# Minibinder design against a Bradymonadales CdiI-domain protein

The target was a CdiI immunity protein domain-containing protein from Bradymonadales, possibly just one domain of it. The site was a mostly helical surface with both hydrophobic and charged side chains.

Target sequence: MNSNTERPQSLLDRWADFIRDVARGYTFTIYDYENDLSIRDHLERMFVELNSDSVSALIQQRVEVLDDVYRRVTTFVESPPWKHSRDKSDLSWWWHRVPNKLVGDLAEDLKDL

Starting minibinder, 63 residues: RRRRRRDRIALLEALLRIAEAGADEDERDEIIDYIIEILEDAGFDDFTPEELALMRRIVRAMR

The two are predicted to dock like this:
Amino acid sequence: MNSNTERPQSLLDRWADFIRDVARGYTFTIYDYENDLSIRDHLERMFVELNSDSVSALIQQRVEVLDDVYRRVTTFVESPPWKHSRDKSDLSWWWHRVPNKLVGDLAEDLKDL
Amino acid sequence: RRRRRRDRIALLEALLRIAEAGADEDERDEIIDYIIEILEDAGFDDFTPEELALMRRIVRAMR
């Protein structure tokens, strides 16, 4: 029963790891990208569940730094290419961004096809 | 821990000066890697709002 600190820290670590991959050049597939990007959906849901206690606020402030990094290493797109965006009203802001560095399988997948 | 905090603020302020002076692509990548690494290795209460605000300023100063 030692999962309380692991769950928020684990999601934060996964968001950070994903952003590091995007900053360096994300090489995996578009499906892998969508799965990794959904980590931020999970973080948002977690913030709703944790209320506004001091631990939640500290975690949110750290996520805000990471979000700024994600914005820095990606570019806004009006019509994102993701499968999850096909039902497209009210997408969270992170679903509207694509990496600046396009390499590997993701680059091939985004060439459409 | 308080000494480590002063040293960290001084380092973050130095990184901010580099970012504001116009960090090149390699410097930007190194600064981004550093910010991500310290956020991963830290516990939930290891950073003050001041430190987090400095990190955000650094990121925003890099084009």

Nothing was measured: all structures and outcomes here were computed predictions. Each step made replacements in the binder that led at the time, called the incumbent.

## Step 1: E25->Q, D29->N, E40->I, R56->E

As a result of E25->Q, D29->N, E40->I and R56->E, predicted affinity fell, and the starting design stayed. Binder helix 2 lost its salt bridges from D29 to target K101 and from E40 to target R20. In helix 3, R56 had paired with target E64 and D68, whereas E56 put a like charge beside D68. Any of these could have contributed; position 25 made no steady contact.

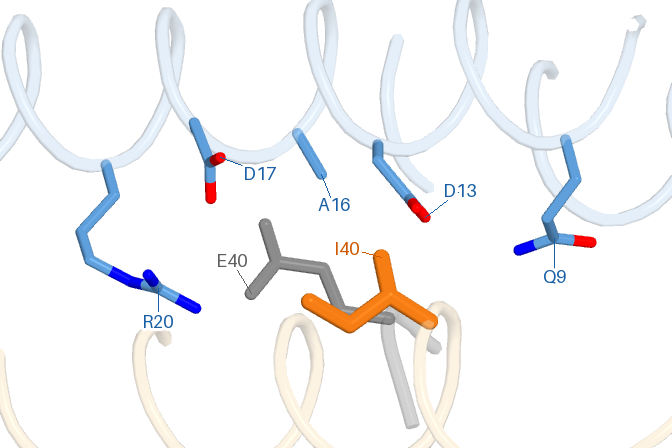
E40->I near target D13, A16, D17 and R20, with the old side chain gray, the new one orange and target residues blue. In every panel, a dashed line is a polar contact in that particular model; some don't hold up in repeat predictions, and the text doesn't count them.

## Step 2: I38->A

With I38->A, the modelled complex seemed more tightly bound, and this design became the incumbent. Neither side chain at this helix 2 position touched the target steadily, so contacts did not explain the gain.

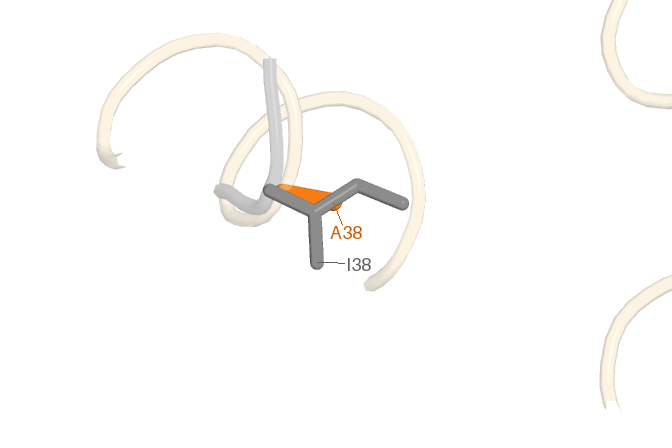
I38->A, with no target residue close enough to draw.

## Step 3: P49->E, R60->H

Here P49->E and R60->H were examined. Predicted binding was essentially unaffected, and neither was kept. In helix 3, position 49 traded packing on target L58 for a hydrogen bond to target Q61. H60 hydrogen-bonded to target D68 in place of a salt bridge, plausibly an even exchange.

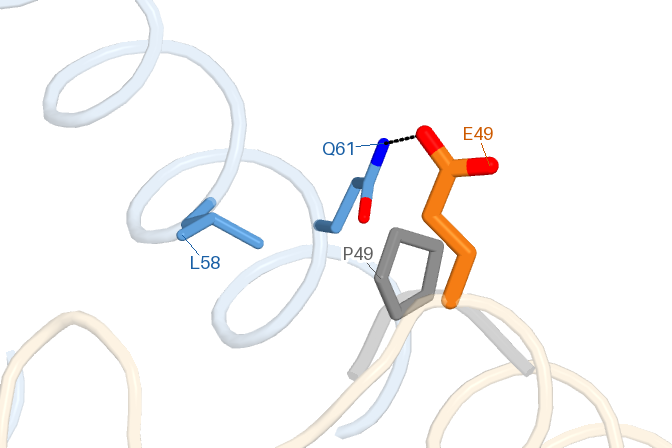
P49->E beside target L58 and Q61.

## Step 4: I36->D, P49->S, R56->N, R63->N

Under I36->D, P49->S, R56->N and R63->N, the predicted interaction was strongly disfavoured, and the variant was dropped. The model could not place it reliably. Binder I36 had nestled against target A16, I19, R20 and V69, where burying a carboxylate would probably be costly, but the salt bridges of binder R56 were also removed.

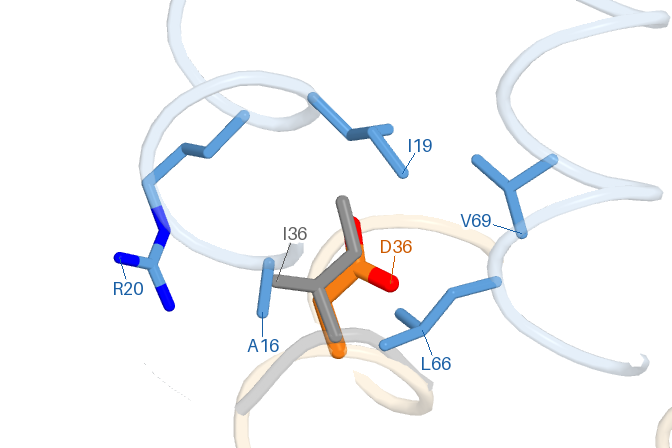
I36->D laid onto the earlier design's pose, near target A16, I19, R20, L66 and V69.

## Step 5: E40->N, R56->Y, R63->N

The variant with E40->N, R56->Y and R63->N behaved in the model as a badly compromised binder and was discarded. The shorter N40 hydrogen-bonded to target D17 but lost target A16 and R20. Y56 lay against target E64, V65 and D68 with no charge to offer the acids. Position 63 only grazed the target.

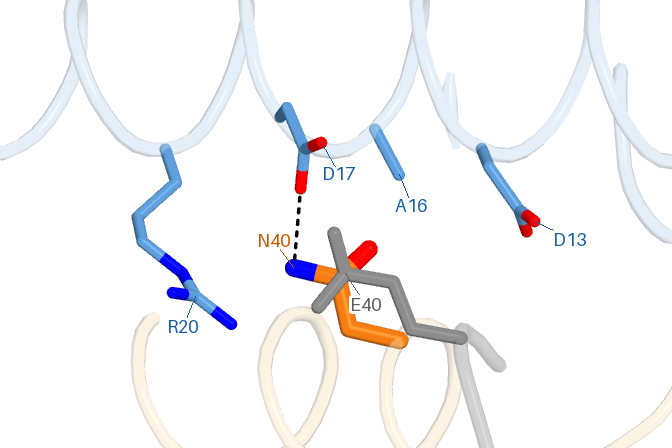
E40->N near target D13, A16, D17 and R20.

## Step 6: R63->N

R63->N, compared with the incumbent, was predicted to preserve affinity and was not adopted. The binder's last residue merely brushed target R72 either way. This suggested that the loss in step 5 came from position 40, position 56 or both.

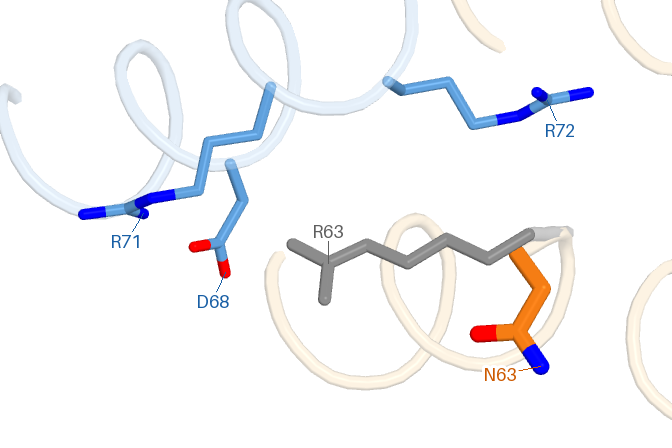
R63->N near target D68, R71 and R72.

## Step 7: L39->W, E40->W, L52->I

As a result of L39->W, E40->W and L52->I, much of the predicted affinity was lost, and the incumbent stood. Binder W39 still covered target R62, V65 and L66, but the backbone hydrogen bond to R62 disappeared, as did that from binder A42. W40 gave up the salt bridge to target R20, and I52 lost touch with target R62. The bulky rings may have disturbed how helix 2 sat.

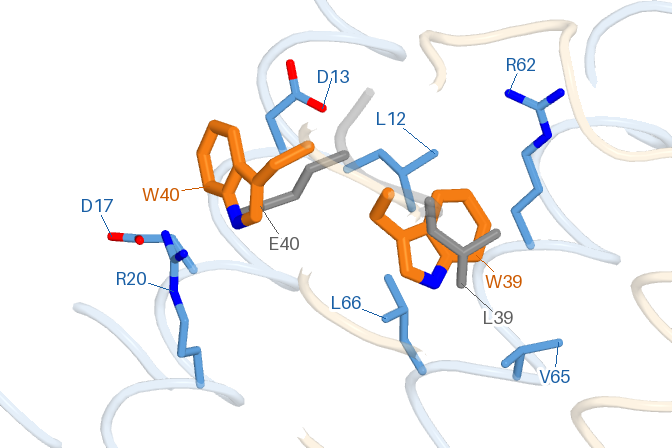
L39->W and E40->W against target D13, D17, R20, R62, V65 and L66.

## Step 8: D29->E, D33->I

With D29->E and D33->I, the modelled complex seemed about as tightly bound, and neither was retained. Binder E29 kept the salt bridge to target K101, while I33 rested against target R24 instead of pairing with its charge. That ion pair thus appeared dispensable in this setting.

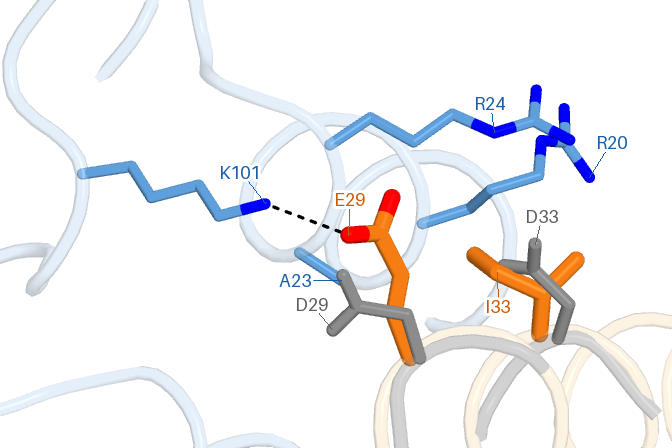
D33->I and D29->E near target R20, A23, R24 and K101.

## Step 9: F44->L

Here F44->L was examined. Predicted binding hardly moved, so the incumbent remained. In the loop after binder helix 2, leucine kept the contacts with target Q9 and I59 and added target T5, suggesting that an aromatic ring was unnecessary.

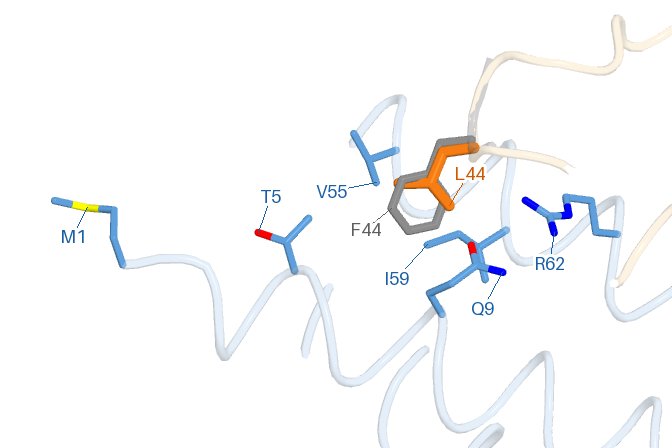
F44->L near target T5, Q9, V55, I59 and R62.

## Step 10: E40->Y, F44->N, R56->Y, M62->E

Under E40->Y, F44->N, R56->Y and M62->E, the computed interaction was heavily disfavoured, and the variant was set aside. No trustworthy binding geometry emerged. It lacked the charges that had paired with target R20, E64 and D68 and put a polar residue where F44 had met target I59, but these effects could not be separated.

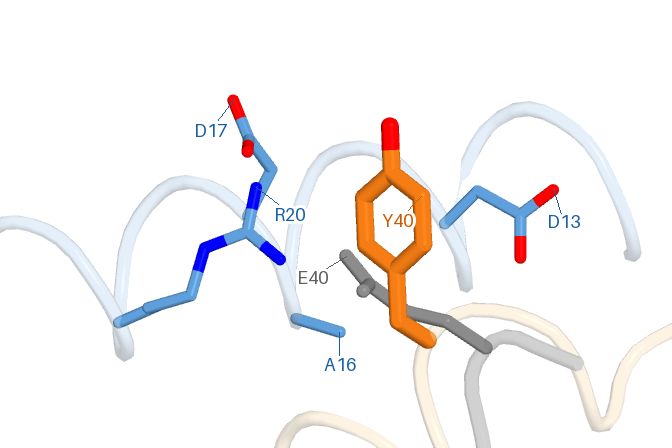
E40->Y with target D13, A16, D17 and R20.

## Step 11: R56->K, R63->Y

The variant with R56->K and R63->Y was predicted to be a weaker binder and was not kept. Binder Y63 settled against target R72. K56 retained the salt bridge to target E64 but lost target V65 and D68, hinting that arginine's reach and broad guanidinium group mattered beyond charge alone.

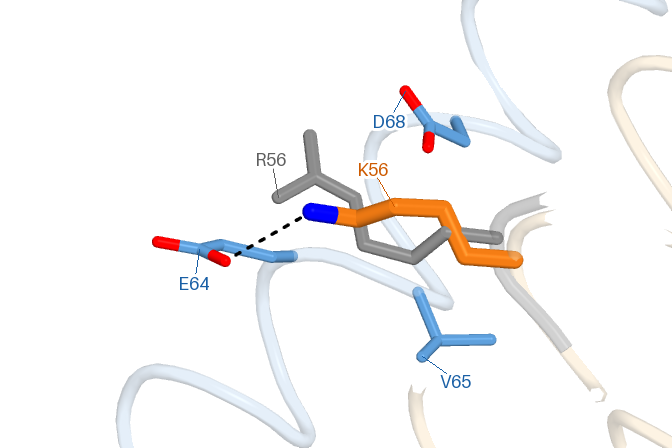
R56->K beside target E64, V65 and D68.

## Step 12: D33->E, E40->Q

D33->E and E40->Q, compared with the incumbent, were predicted to enhance affinity, and both were carried forward. The longer binder E33 formed salt bridges with target R20 as well as R24. Binder E40 had sat near the like-charged target D17; Q40 hydrogen-bonded to D17, R20 and the backbone of D13 while still touching A16. An amide both donates and accepts hydrogen bonds, which probably suited this mixed patch, though neither replacement was tested alone.

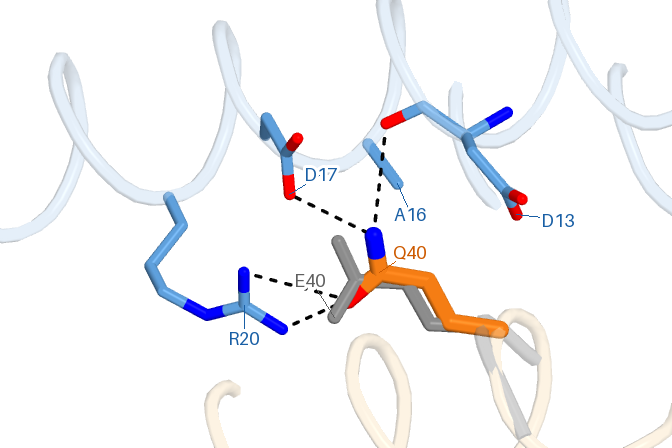
E40->Q among target D13, A16, D17 and R20.

## Step 13: R1->S, R2->E, E37->Q

As a result of R1->S, R2->E and E37->Q, predicted affinity was gained, giving a new incumbent. In helix 2, E37 had only skimmed target R20, whereas Q37 hydrogen-bonded to it. Binder positions 1 and 2 made no steady contact, although an indirect effect of their altered charge was possible.

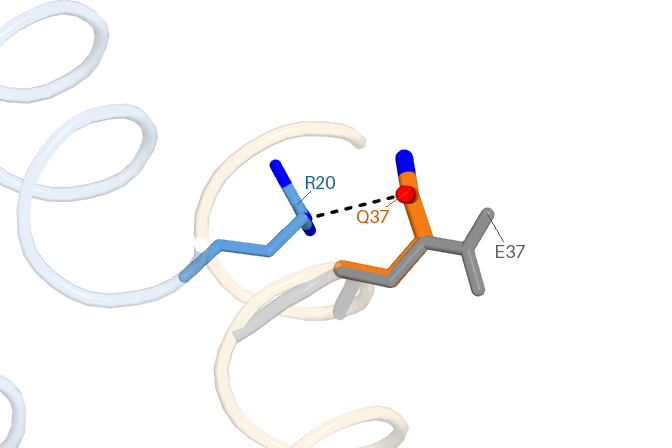
E37->Q beside target R20.

## Step 14: G43->P, F44->L, R60->G, R63->N

With G43->P, F44->L, R60->G and R63->N, the modelled complex seemed tighter, and all were carried forward. The binder loop closed around target R62: P43 and L44 made backbone hydrogen bonds to it, and F47 leaned on it. L44 also met target L58 and I59, while G60 gave up the salt bridge to target D68. F44->L and R63->N had each been neutral earlier, so proline may have helped shape the loop, but this was not isolated.

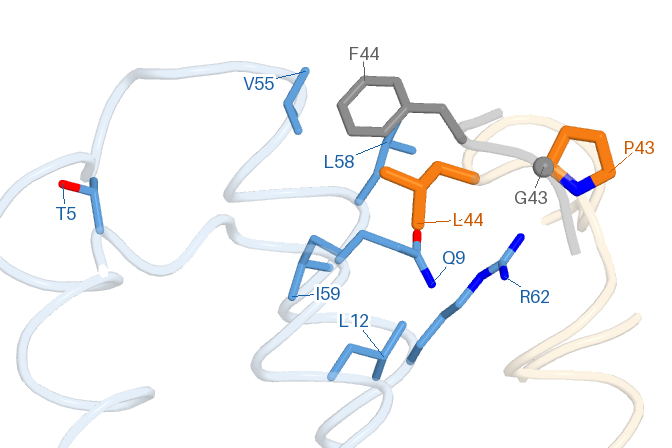
F44->L and G43->P near target V55, L58, I59 and R62.

## Step 15: E33->S, I36->W

Here E33->S and I36->W were examined. Predicted binding was greatly diminished, and the incumbent held. Binder S33 lost the salt bridges to target R20 and R24, and W36 touched target D17 instead of I19. Binder Q37 and Q40 also lost their hydrogen bonds to R20, so the large ring may have crowded that network.

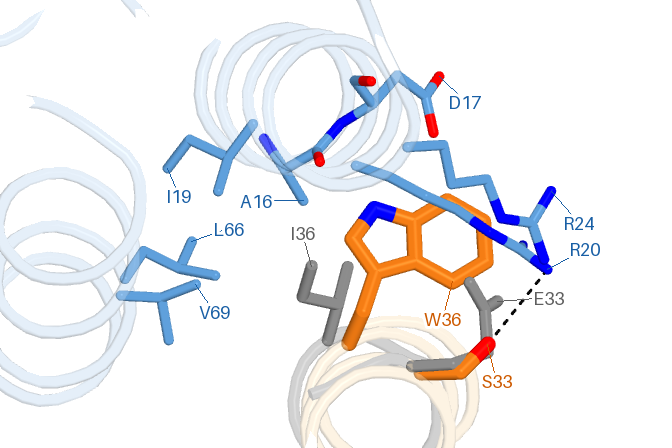
I36->W and E33->S near target A16, D17, I19, R20 and R24.

## Step 16: F47->Y

Under F47->Y, the predicted interaction was about unchanged, and phenylalanine stayed. This binder loop residue went from resting on target R62 to scarcely reaching it, suggesting a minor contact.

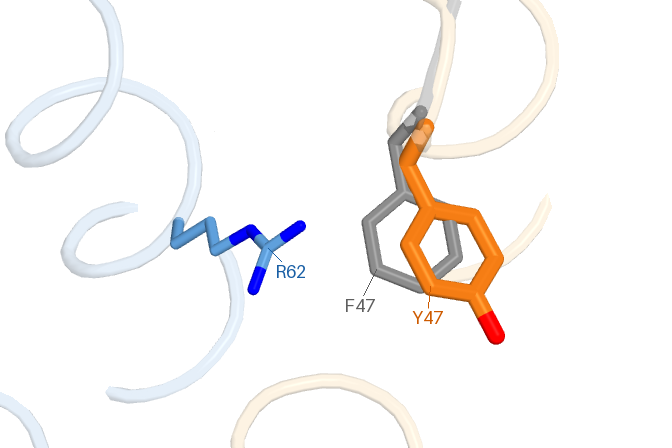
F47->Y beside target R62.

## Step 17: E33->R, L44->M

The variant with E33->R and L44->M behaved in the model as a poorer binder and was dropped. Binder R33 made no steady contact, as might be expected near the positive target R20 and R24. M44 kept its backbone hydrogen bond to target R62 but shifted from target L58 toward P8 and Q9. Either could have been responsible.

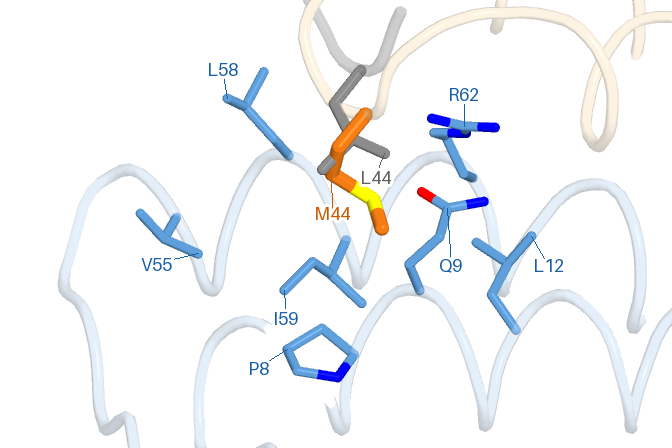
L44->M near target P8, Q9, L58, I59 and R62.

## Step 18: R28->D

R28->D, compared with the incumbent, was predicted to leave affinity much the same and was not adopted. This helix 2 position turned a like-charge approach to target R72 into a salt bridge, but binder M62 lost its backbone hydrogen bond to R72, perhaps cancelling the benefit.

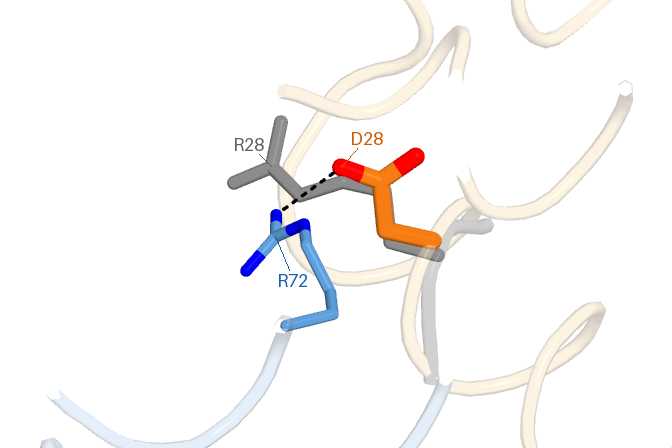
R28->D beside target R72.

## Step 19: D29->E, E33->Y, M62->Y, N63->L

As a result of D29->E, E33->Y, M62->Y and N63->L, predicted affinity declined, and the incumbent stayed. Binder E29 and Y62 preserved the contacts with target K101 and R72 respectively, and L63 added packing on R72. Y33 lay against target R24 without salt bridges. Since isoleucine there had been tolerated in step 8, losing the newer link to target R20 was a plausible cause.

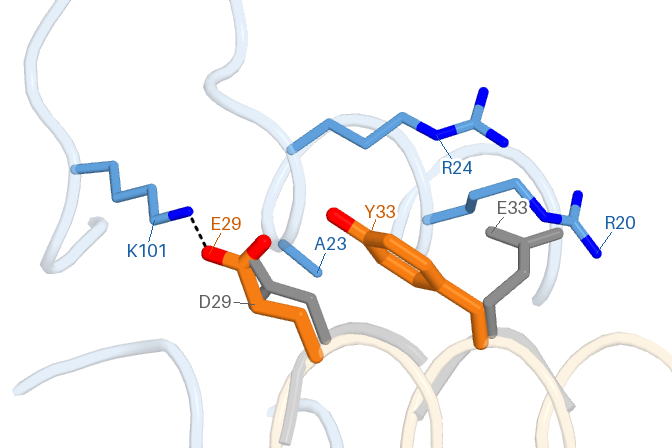
E33->Y and D29->E near target R20, A23, R24 and K101.

## The final design

The step 14 design was the best overall, predicted to bind far better than the start, with a confidently modelled interface. It carried R1->S, R2->E, D33->E, E37->Q, I38->A, E40->Q, G43->P, F44->L, R60->G and R63->N.

Final sequence: SERRRRDRIALLEALLRIAEAGADEDERDEIIEYIIQALQDAPLDDFTPEELALMRRIVGAMN

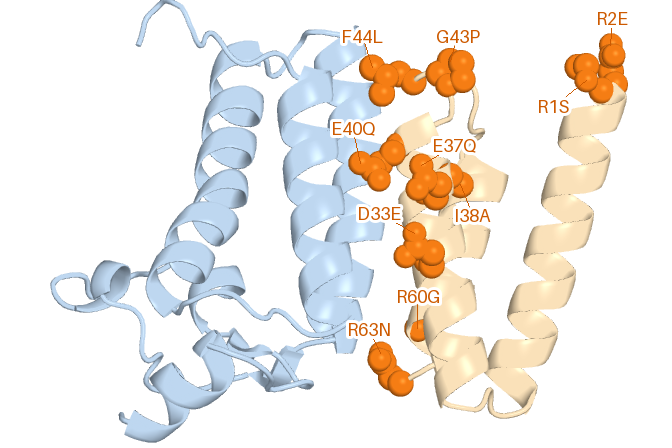
The final complex, with the target pale blue, the binder pale orange and side chains that differ from the start as orange spheres.

## What the predictions favoured

The predictions favoured aliphatic side chains at the centre: binder I36 against target A16 and I19, L39 against target V65 and L66, and I32, L52, M55 and V59 over target V65 or V69. Several of these were never varied.

Around that centre, they favoured binder E33, Q37 and Q40 converging on target R20, with Q40 also satisfying target D17. Arginine at binder position 56 spanned target E64 and D68, and an acid at 29 paired with target K101. The loop offered backbone hydrogen bonds to target R62, with a hydrophobic residue at 44 against target I59. Binder positions 60 and 63 appeared tolerant.

Judging from combined replacements, the changes to avoid were aspartate at binder position 36, tryptophan at 36, 39 or 40, arginine at 33, and any loss of R56.